# Nanobody design against a PadR family regulator

The target is a PadR family transcriptional regulator from Bacillota: MHRSGRIIELSLLTLLRKDDGYGYKLANDLIMYNLIDKSVNIGVIYRALRNLENKGFINSYWEDNDNGPNKRIYRINEKGVIEINHMLELLKERRKHIDTIINLNSNLED

The starting nanobody, numbered sequentially along the chain: QVQLQESGGGLVQAGGSLRLSCAASGNIDSIYDMGWYRQAPGKEREFVAAIYDNGNTKYADSVKGRFTISRDNAKNTVYLQMNSLKPEDTAVYYCASLDGYYWGQGTQVTVSS

The two are predicted to dock like this:
């Protein structure tokens, strides 16, 4: 999986930890939080949701819609919450390394 | 990228039947709920039928009992069997992913009285 794909997956799990949601709302929320660029193809978001479901981190169900097709709603499960915690620890270590590099350059200013 | 290609439209007399096909190609891993919509001249596009990845279906009240949506996963194709056609069914028919992101070009169905 590409690095940006892992961040998108973590972002989706994080949003779903807060509330169940359908794909279009999740995509808009990612943009609102500046977790993805507005130019990101929405198919990438749906692919990420499909991957998360196939890995067993989320489930989906249908919500009735009187005026059209039923909406597919995604829900995080317990395995997904465990995965968030794992991914967060990896991200925190990356943040520490980035901070170190930034601080080293700040100390080298002439 | 996903491309959706409709076929099977045409002119048919009232009471007749047509079968529309929608072939999906490209990176189709990202779509699994599909549907048909239609738009008559001067009217808003309306929902016709949906098929979900578990095989469940849903129909607009105006076509229920006359139209049947189905899919062939081996061919990545969705079908709309339209029976007992009425002049009111005259429209451009569009295949689409139910999230609204991917749309076909449309195929004209004309039902004459």
């Amino acid at each position: 999986m590409h690095r940006s794909g892992r961040i998108i997956e973590l972002s989706l799990l994080t949003l779903l930890r807060k509330d169940d949601g359908y794909g279009y709302k999740l995509a808009n929320d990612l943009i609102m939080y500046n977790l993805i660029d507005k130019s990101v193809n929405i198919g990438v978001i749906y692919r990420a949701l499909r991957n998360l479901e196939n890995k067993g981190f989320i489930n989906s169900y249908w919500e009735d819609n009187d005026n059209g097709p039923n909406k597919r709603i995604y829900r995080i499960n317990e395995k997904g919450v465990i995965e968030i915690n794992h991914m967060l620890e990896l991200l925190k270590e990356r943040r520490k390394h980035i901070d170190t590099i930034i601080n080293l350059n700040s100390n080298l200013e002439d | 990228q996903v491309q959706l290609q409709e076929s099977g439209g045409g002119l048919v007399q009232a009471g007749g039947s047509l079968r529309l096909s929608c072939a999906a190609s490209g990176n189709i891993d990202s779509i699994y709920d599909m549907g048909w919509y239609r738009q008559a001249p001067g009217k808003e596009r309306e929902f016709v039928a949906a098929i979900y990845d578990n095989g469940n279906t849903k129909y607009a009240d105006s076509v229920k009992g006359r139209f049947t949506i189905s899919r062939d996963n081996a061919k990545n194709t969705v079908y709309l069997q339209m029976n007992s056609l009425k002049p009111e069914d005259t429209a451009v028919y569009y295949c689409a992913s139910l999230d609204g992101y991917y749309w076909g070009q449309g195929t004209q169905v004309t039902v004459s009285s």

All structures and binding effects here are computed predictions that experiments would still have to confirm.

1. The first round applies Y52F/D53S/D99E to the starting design, the initial template. In the binder's CDR2, Tyr52 lies against target Trp62 and Asn70 and hydrogen-bonds to the Asn70 backbone, while Asp53 forms a salt bridge with target Arg72. Asp99 in CDR3 rests on target Tyr46. The modelled interaction gets weaker, and no reliable pose emerges. Losing the hydroxyl or the charge could matter, but the three substitutions cannot be separated.

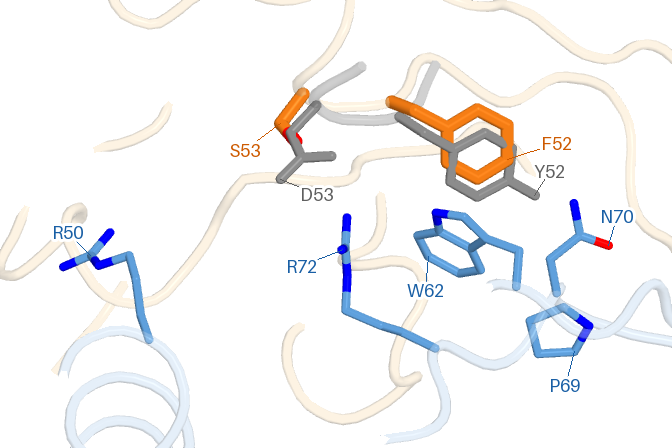
Y52F and D53S near target Trp62, Asn70 and Arg72, with old side chains gray, new ones orange and target residues blue. Dashes in these pictures mark polar contacts in a single prediction; the text counts only contacts that most of the models share.

2. D33N neutralizes a CDR1 aspartate that forms a salt bridge with target Arg72. The result is a weaker modelled interaction with no dependable pose. Since asparagine is nearly the same size, the missing negative charge is the likely cause.

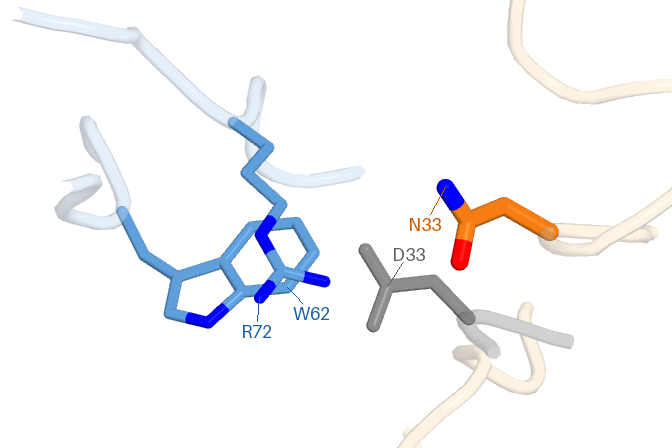
D33N beside target Trp62 and Arg72.

3. Y52H puts a smaller ring where the binder's tyrosine meets target Trp62 and Asn70. The modelled interaction weakens, leaving the binder's placement uncertain. Histidine probably cannot match both the tyrosine's packing surface and its reach to the Asn70 backbone.

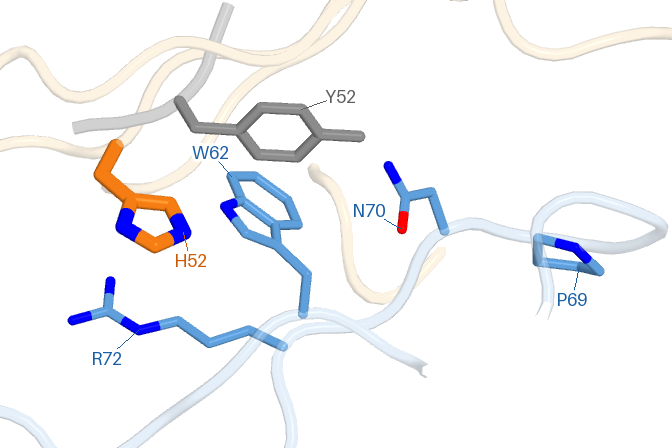
Y52H with target Trp62, Pro69 and Asn70.

4. N54V replaces the CDR2 asparagine that leans on target Trp62. This weakens the modelled interaction, and no convincing pose remains. A hydrophobic residue might seem suited to tryptophan, but the loop may prefer asparagine's neutral amide and backbone flexibility.

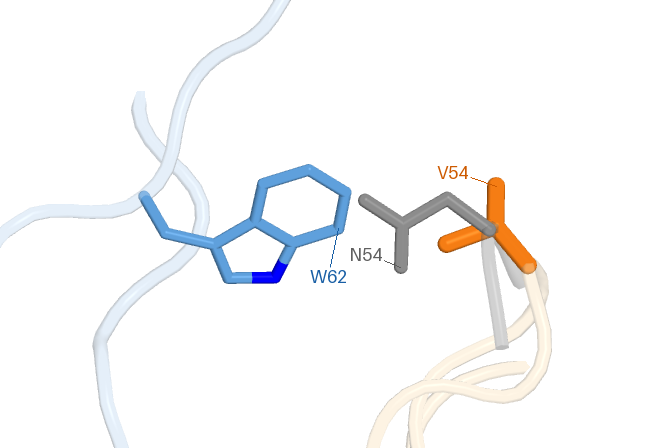
N54V next to target Trp62.

5. G100P changes a CDR3 glycine that has no steady contact with the target. The modelled interaction gets stronger, and this design becomes the template. Pro100 settles against target Ile42 and Tyr46, while binder Tyr101 leaves Ile42 and gains a hydrogen bond from its backbone to target Tyr24. Proline likely helps by adding nonpolar surface and stiffening the loop.

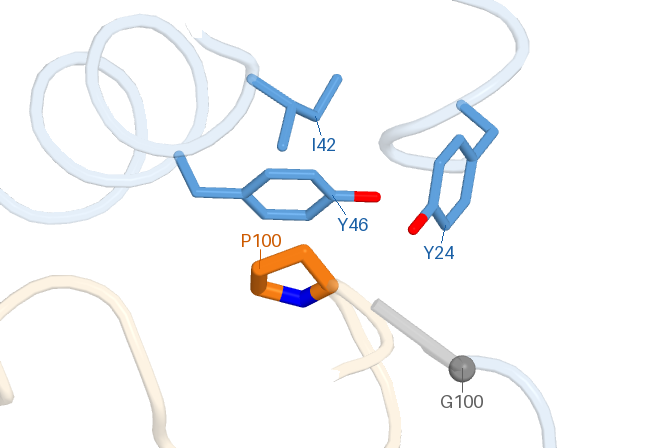
G100P among target Tyr24, Ile42 and Tyr46.

6. N54D adds a negative charge to the binder residue resting on target Trp62. Against the Pro100 template, the modelled interaction is weaker. Asp54 still touches Trp62, though binder Ser30 loses contact with target Gly43. The charge finds no partner, so stripping water from it may be a cost without a return.

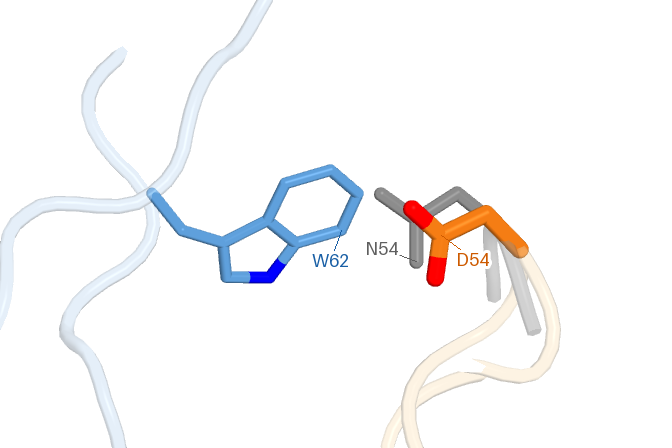
N54D alongside target Trp62.

7. Y32D replaces a CDR1 tyrosine that lies against target Arg50 and Arg72 and hydrogen-bonds to the backbone of target Tyr46 and Arg50. A weaker modelled interaction follows. Asp32 touches Arg50 and forms a salt bridge with it, but the tyrosine's other contacts vanish, as does the bond from binder Tyr101 to target Tyr24. An ion pair apparently cannot make up for a large ring here.

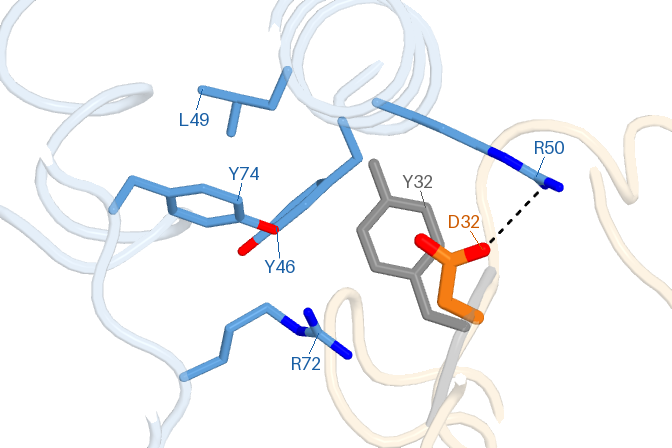
Y32D with target Tyr46, Arg50 and Arg72.

8. D33L/A50K/Y52F alters three binder residues: Asp33, paired with target Arg72; Ala50, which grazes target Pro69; and Tyr52, set against target Trp62 and Asn70. The modelled interaction gets much weaker, with no credible pose. Removing the Asp33 charge is a plausible contributor given round 2, though the bulky lysine and missing hydroxyl may add to the loss.

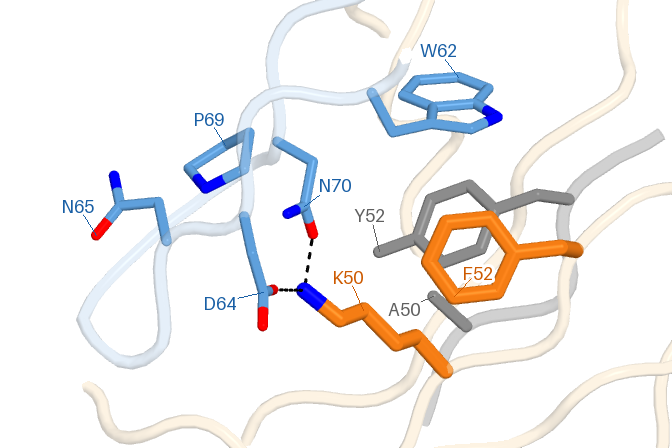
Y52F and A50K near target Trp62, Pro69 and Asn70.

9. D53Y puts an aromatic ring in place of the binder aspartate that now forms salt bridges with target Arg50 and Arg72. Here the modelled interaction weakens. Tyr53 only brushes the two arginines, and binder Tyr101 loses its bond to target Tyr24. The site seems to prefer a compact polar group that can accept a hydrogen bond from arginine.

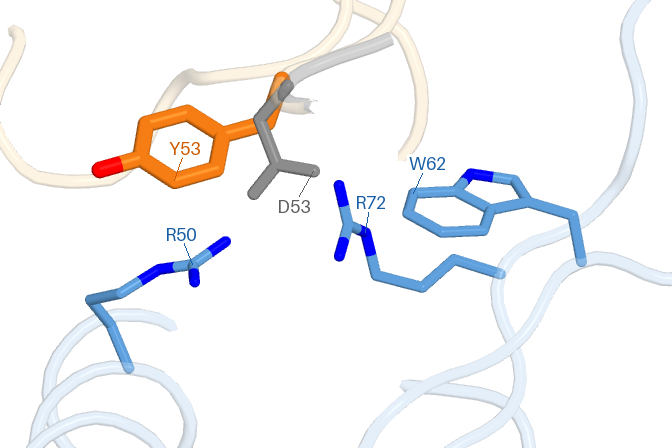
D53Y beside target Arg50 and Arg72.

10. D99I swaps out the CDR3 aspartate that both touches and hydrogen-bonds to target Tyr46. The modelled interaction comes out weaker. Ile99 contacts target Tyr46 and Arg72 but cannot make the side-chain hydrogen bond, which suggests that nonpolar contact alone is a poor trade here.

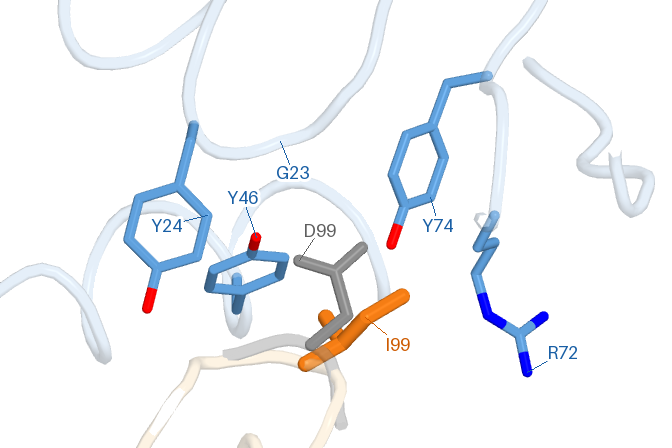
D99I with target Tyr46, Arg72 and Tyr74.

11. Y32F/Y52R/D99E changes one hydrogen-bonding residue in each CDR. Binder Tyr32 bonds to the target backbone at Tyr46 and Arg50, Tyr52 to the backbone at Asn70, and Asp99 to target Tyr46. The modelled interaction becomes far weaker, and the binder has no settled position. Both tyrosine hydroxyls are gone and a positive charge arrives near an arginine-rich surface, but no single cause is isolated.

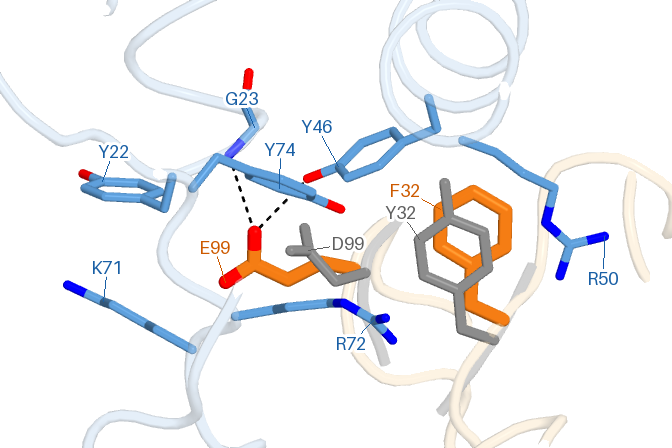
D99E and Y32F near target Tyr46, Arg50 and Arg72.

12. N27Q/K58Y/Y101V also spans all three CDRs. Binder Asn27 skims target Arg47, and Tyr101 touches and bonds to target Tyr24. Binder Lys58 lies on target Pro69 and hydrogen-bonds to Asn70 and the backbone of Asn65 and Gly68. This leaves the modelled interaction much weaker, without a trustworthy pose. Tyrosine is unlikely to reproduce the lysine's several bonds to that target loop, although the other substitutions may share the blame.

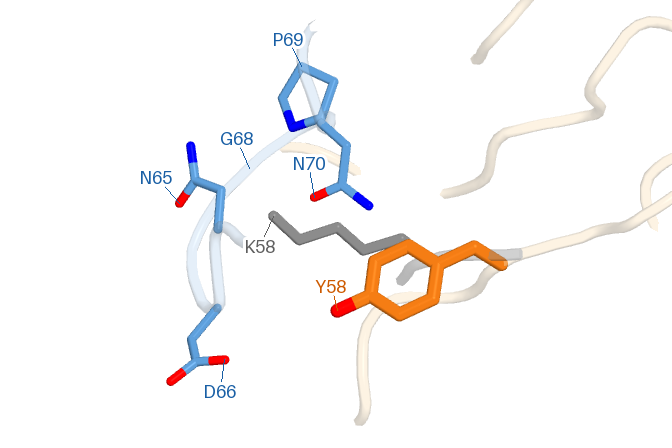
K58Y at target Asn65, Gly68, Pro69 and Asn70.

13. Y52T substitutes a short, branched side chain for the binder ring lying against target Trp62 and Asn70. The modelled interaction weakens sharply, and no reliable pose is found. Threonine keeps a hydroxyl but is probably too short to reach the Asn70 backbone or cover Trp62. The loss is larger than with histidine in round 3, though the templates differ.

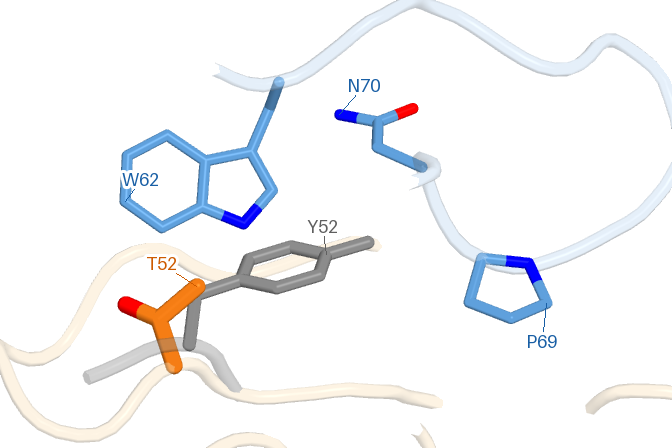
Y52T near target Trp62, Pro69 and Asn70.

14. Y32H/D99E/P100E replaces binder Tyr32, which lies on target Arg50 and Arg72, Asp99, bonded to target Tyr46, and Pro100, which touches target Ile42 and Tyr46. Together they make the modelled interaction weaker. Glu99 gains a salt bridge to target Arg72 and a hydrogen bond to Tyr74, but His32 retains only Arg50, Glu100 only Tyr46, and binder Tyr101 loses its bond to target Tyr24. The new polar contacts seem not to offset the lost packing and loop rigidity.

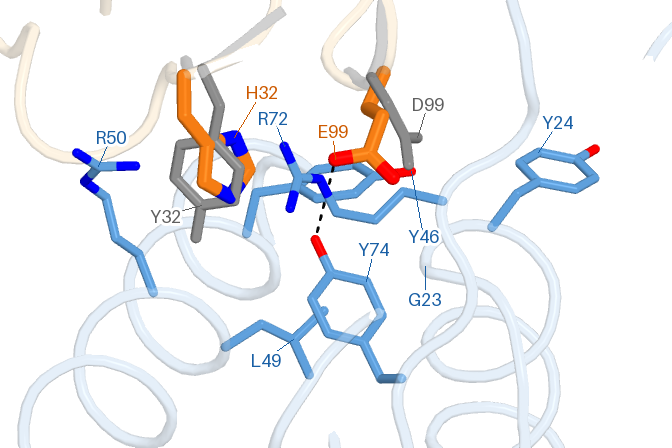
D99E and Y32H with target Tyr46, Arg50, Arg72 and Tyr74.

15. N54D/K58Y/L98N changes binder Asn54 on target Trp62, Lys58 along the target's Asn65 to Asn70 loop, and Leu98 on target Pro69. A far weaker modelled interaction results, with no clear pose. N54D alone cost less in round 6, so disturbing the two residues that hold this loop probably deepens the loss.

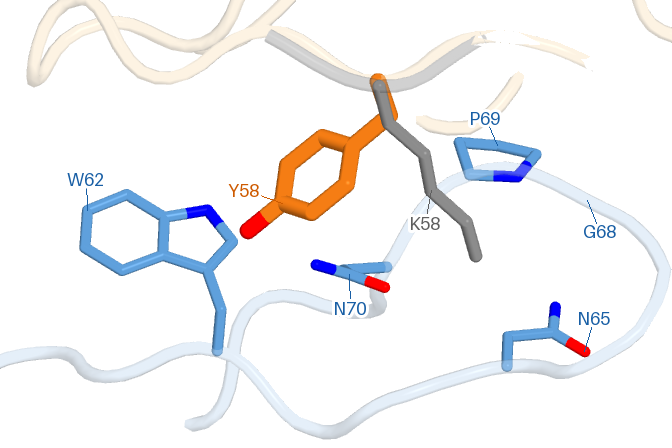
K58Y near target Asn65, Gly68, Pro69 and Asn70.

16. Y32W/D53N/Y101H replaces binder Tyr32 and Asp53, both in contact with target Arg50 and Arg72, and Tyr101, which sits against target Tyr24. The modelled interaction strengthens, making this the new template. Trp32 gives up the tyrosine's hydrogen bonds but spreads across target Arg50, Glu53 and Arg72. Asn53 trades the salt bridges for a hydrogen bond to Arg72, and His101 keeps both contacts with Tyr24. The broader ring may help, but the gain belongs to the three substitutions together.

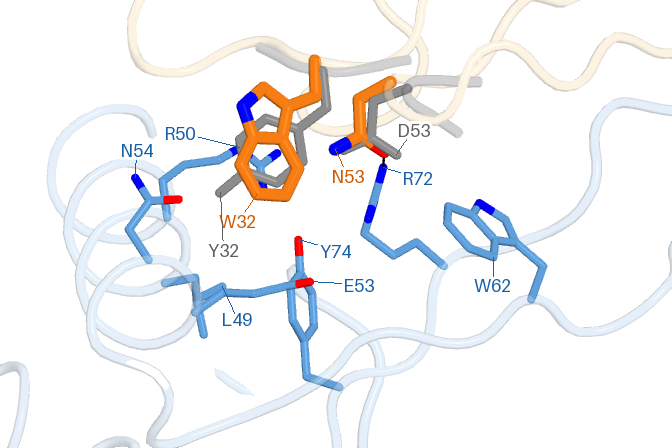
Y32W and D53N beside target Arg50, Glu53 and Arg72.

17. S30I enlarges a CDR1 serine that touches target Gly43. The modelled interaction gets stronger, and the substitution joins the template. Ile30 lies along the target helix against Gly43, Tyr46, Arg47 and Arg50, and its backbone hydrogen-bonds to Arg50. Binder Asp29 stops packing on target Arg47, though a salt bridge links them, and Trp32 leaves target Arg72. Isoleucine likely fills space beside the glycine that serine left open.

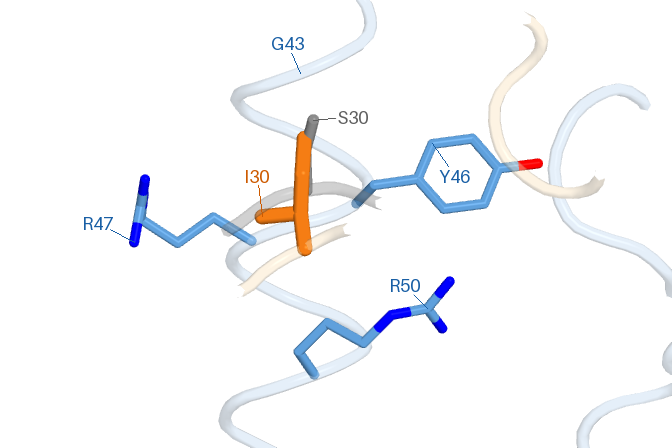
S30I against target Gly43, Tyr46, Arg47 and Arg50.

The best design carries S30I/Y32W/D53N/G100P/Y101H, with a confidently predicted interface and a modelled interaction far stronger than at the start: QVQLQESGGGLVQAGGSLRLSCAASGNIDIIWDMGWYRQAPGKEREFVAAIYNNGNTKYADSVKGRFTISRDNAKNTVYLQMNSLKPEDTAVYYCASLDPHYWGQGTQVTVSS

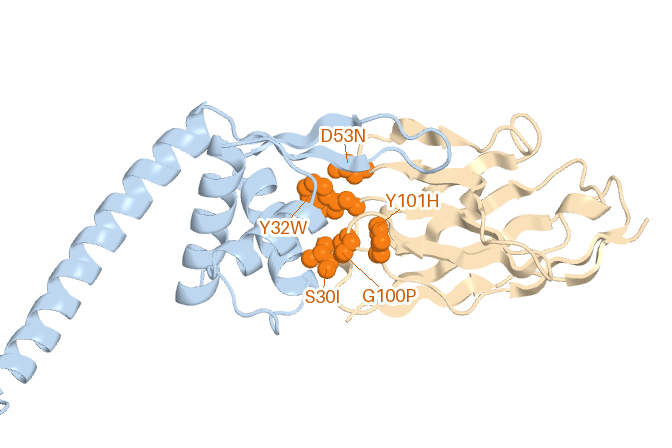
The whole final complex, with the target pale blue, the binder pale orange and side chains that differ from the start as orange spheres.

The predictions favor a binder that covers the target's Gly43 to Asn54 helix with nonpolar and aromatic side chains: isoleucine at binder position 30, a large ring at 32 and proline at 100. Polar partners complete this face, with binder Asp29 pairing with target Arg47 and Asp99 bonding to target Tyr46, Arg50 and Tyr74. Target Arg72 appears to need the charge of binder Asp33, whereas position 53 can be a neutral asparagine, at least alongside Trp32 and His101. Position 101 meets target Tyr24 with either tyrosine or histidine.

At target Trp62 and the adjoining loop, the predictions favor keeping binder Tyr52 and Asn54. Binder Lys58 and Leu98 look worth retaining too, although they were changed only in combinations, and framework Phe47, never varied, covers target Gly68 and Pro69. The changes to avoid are shrinking the rings at binder positions 32 and 52, neutralizing Asp33, placing a bulky ring at 53, valine or aspartate at 54 or isoleucine at 99, and giving up broad packing for an extra salt bridge.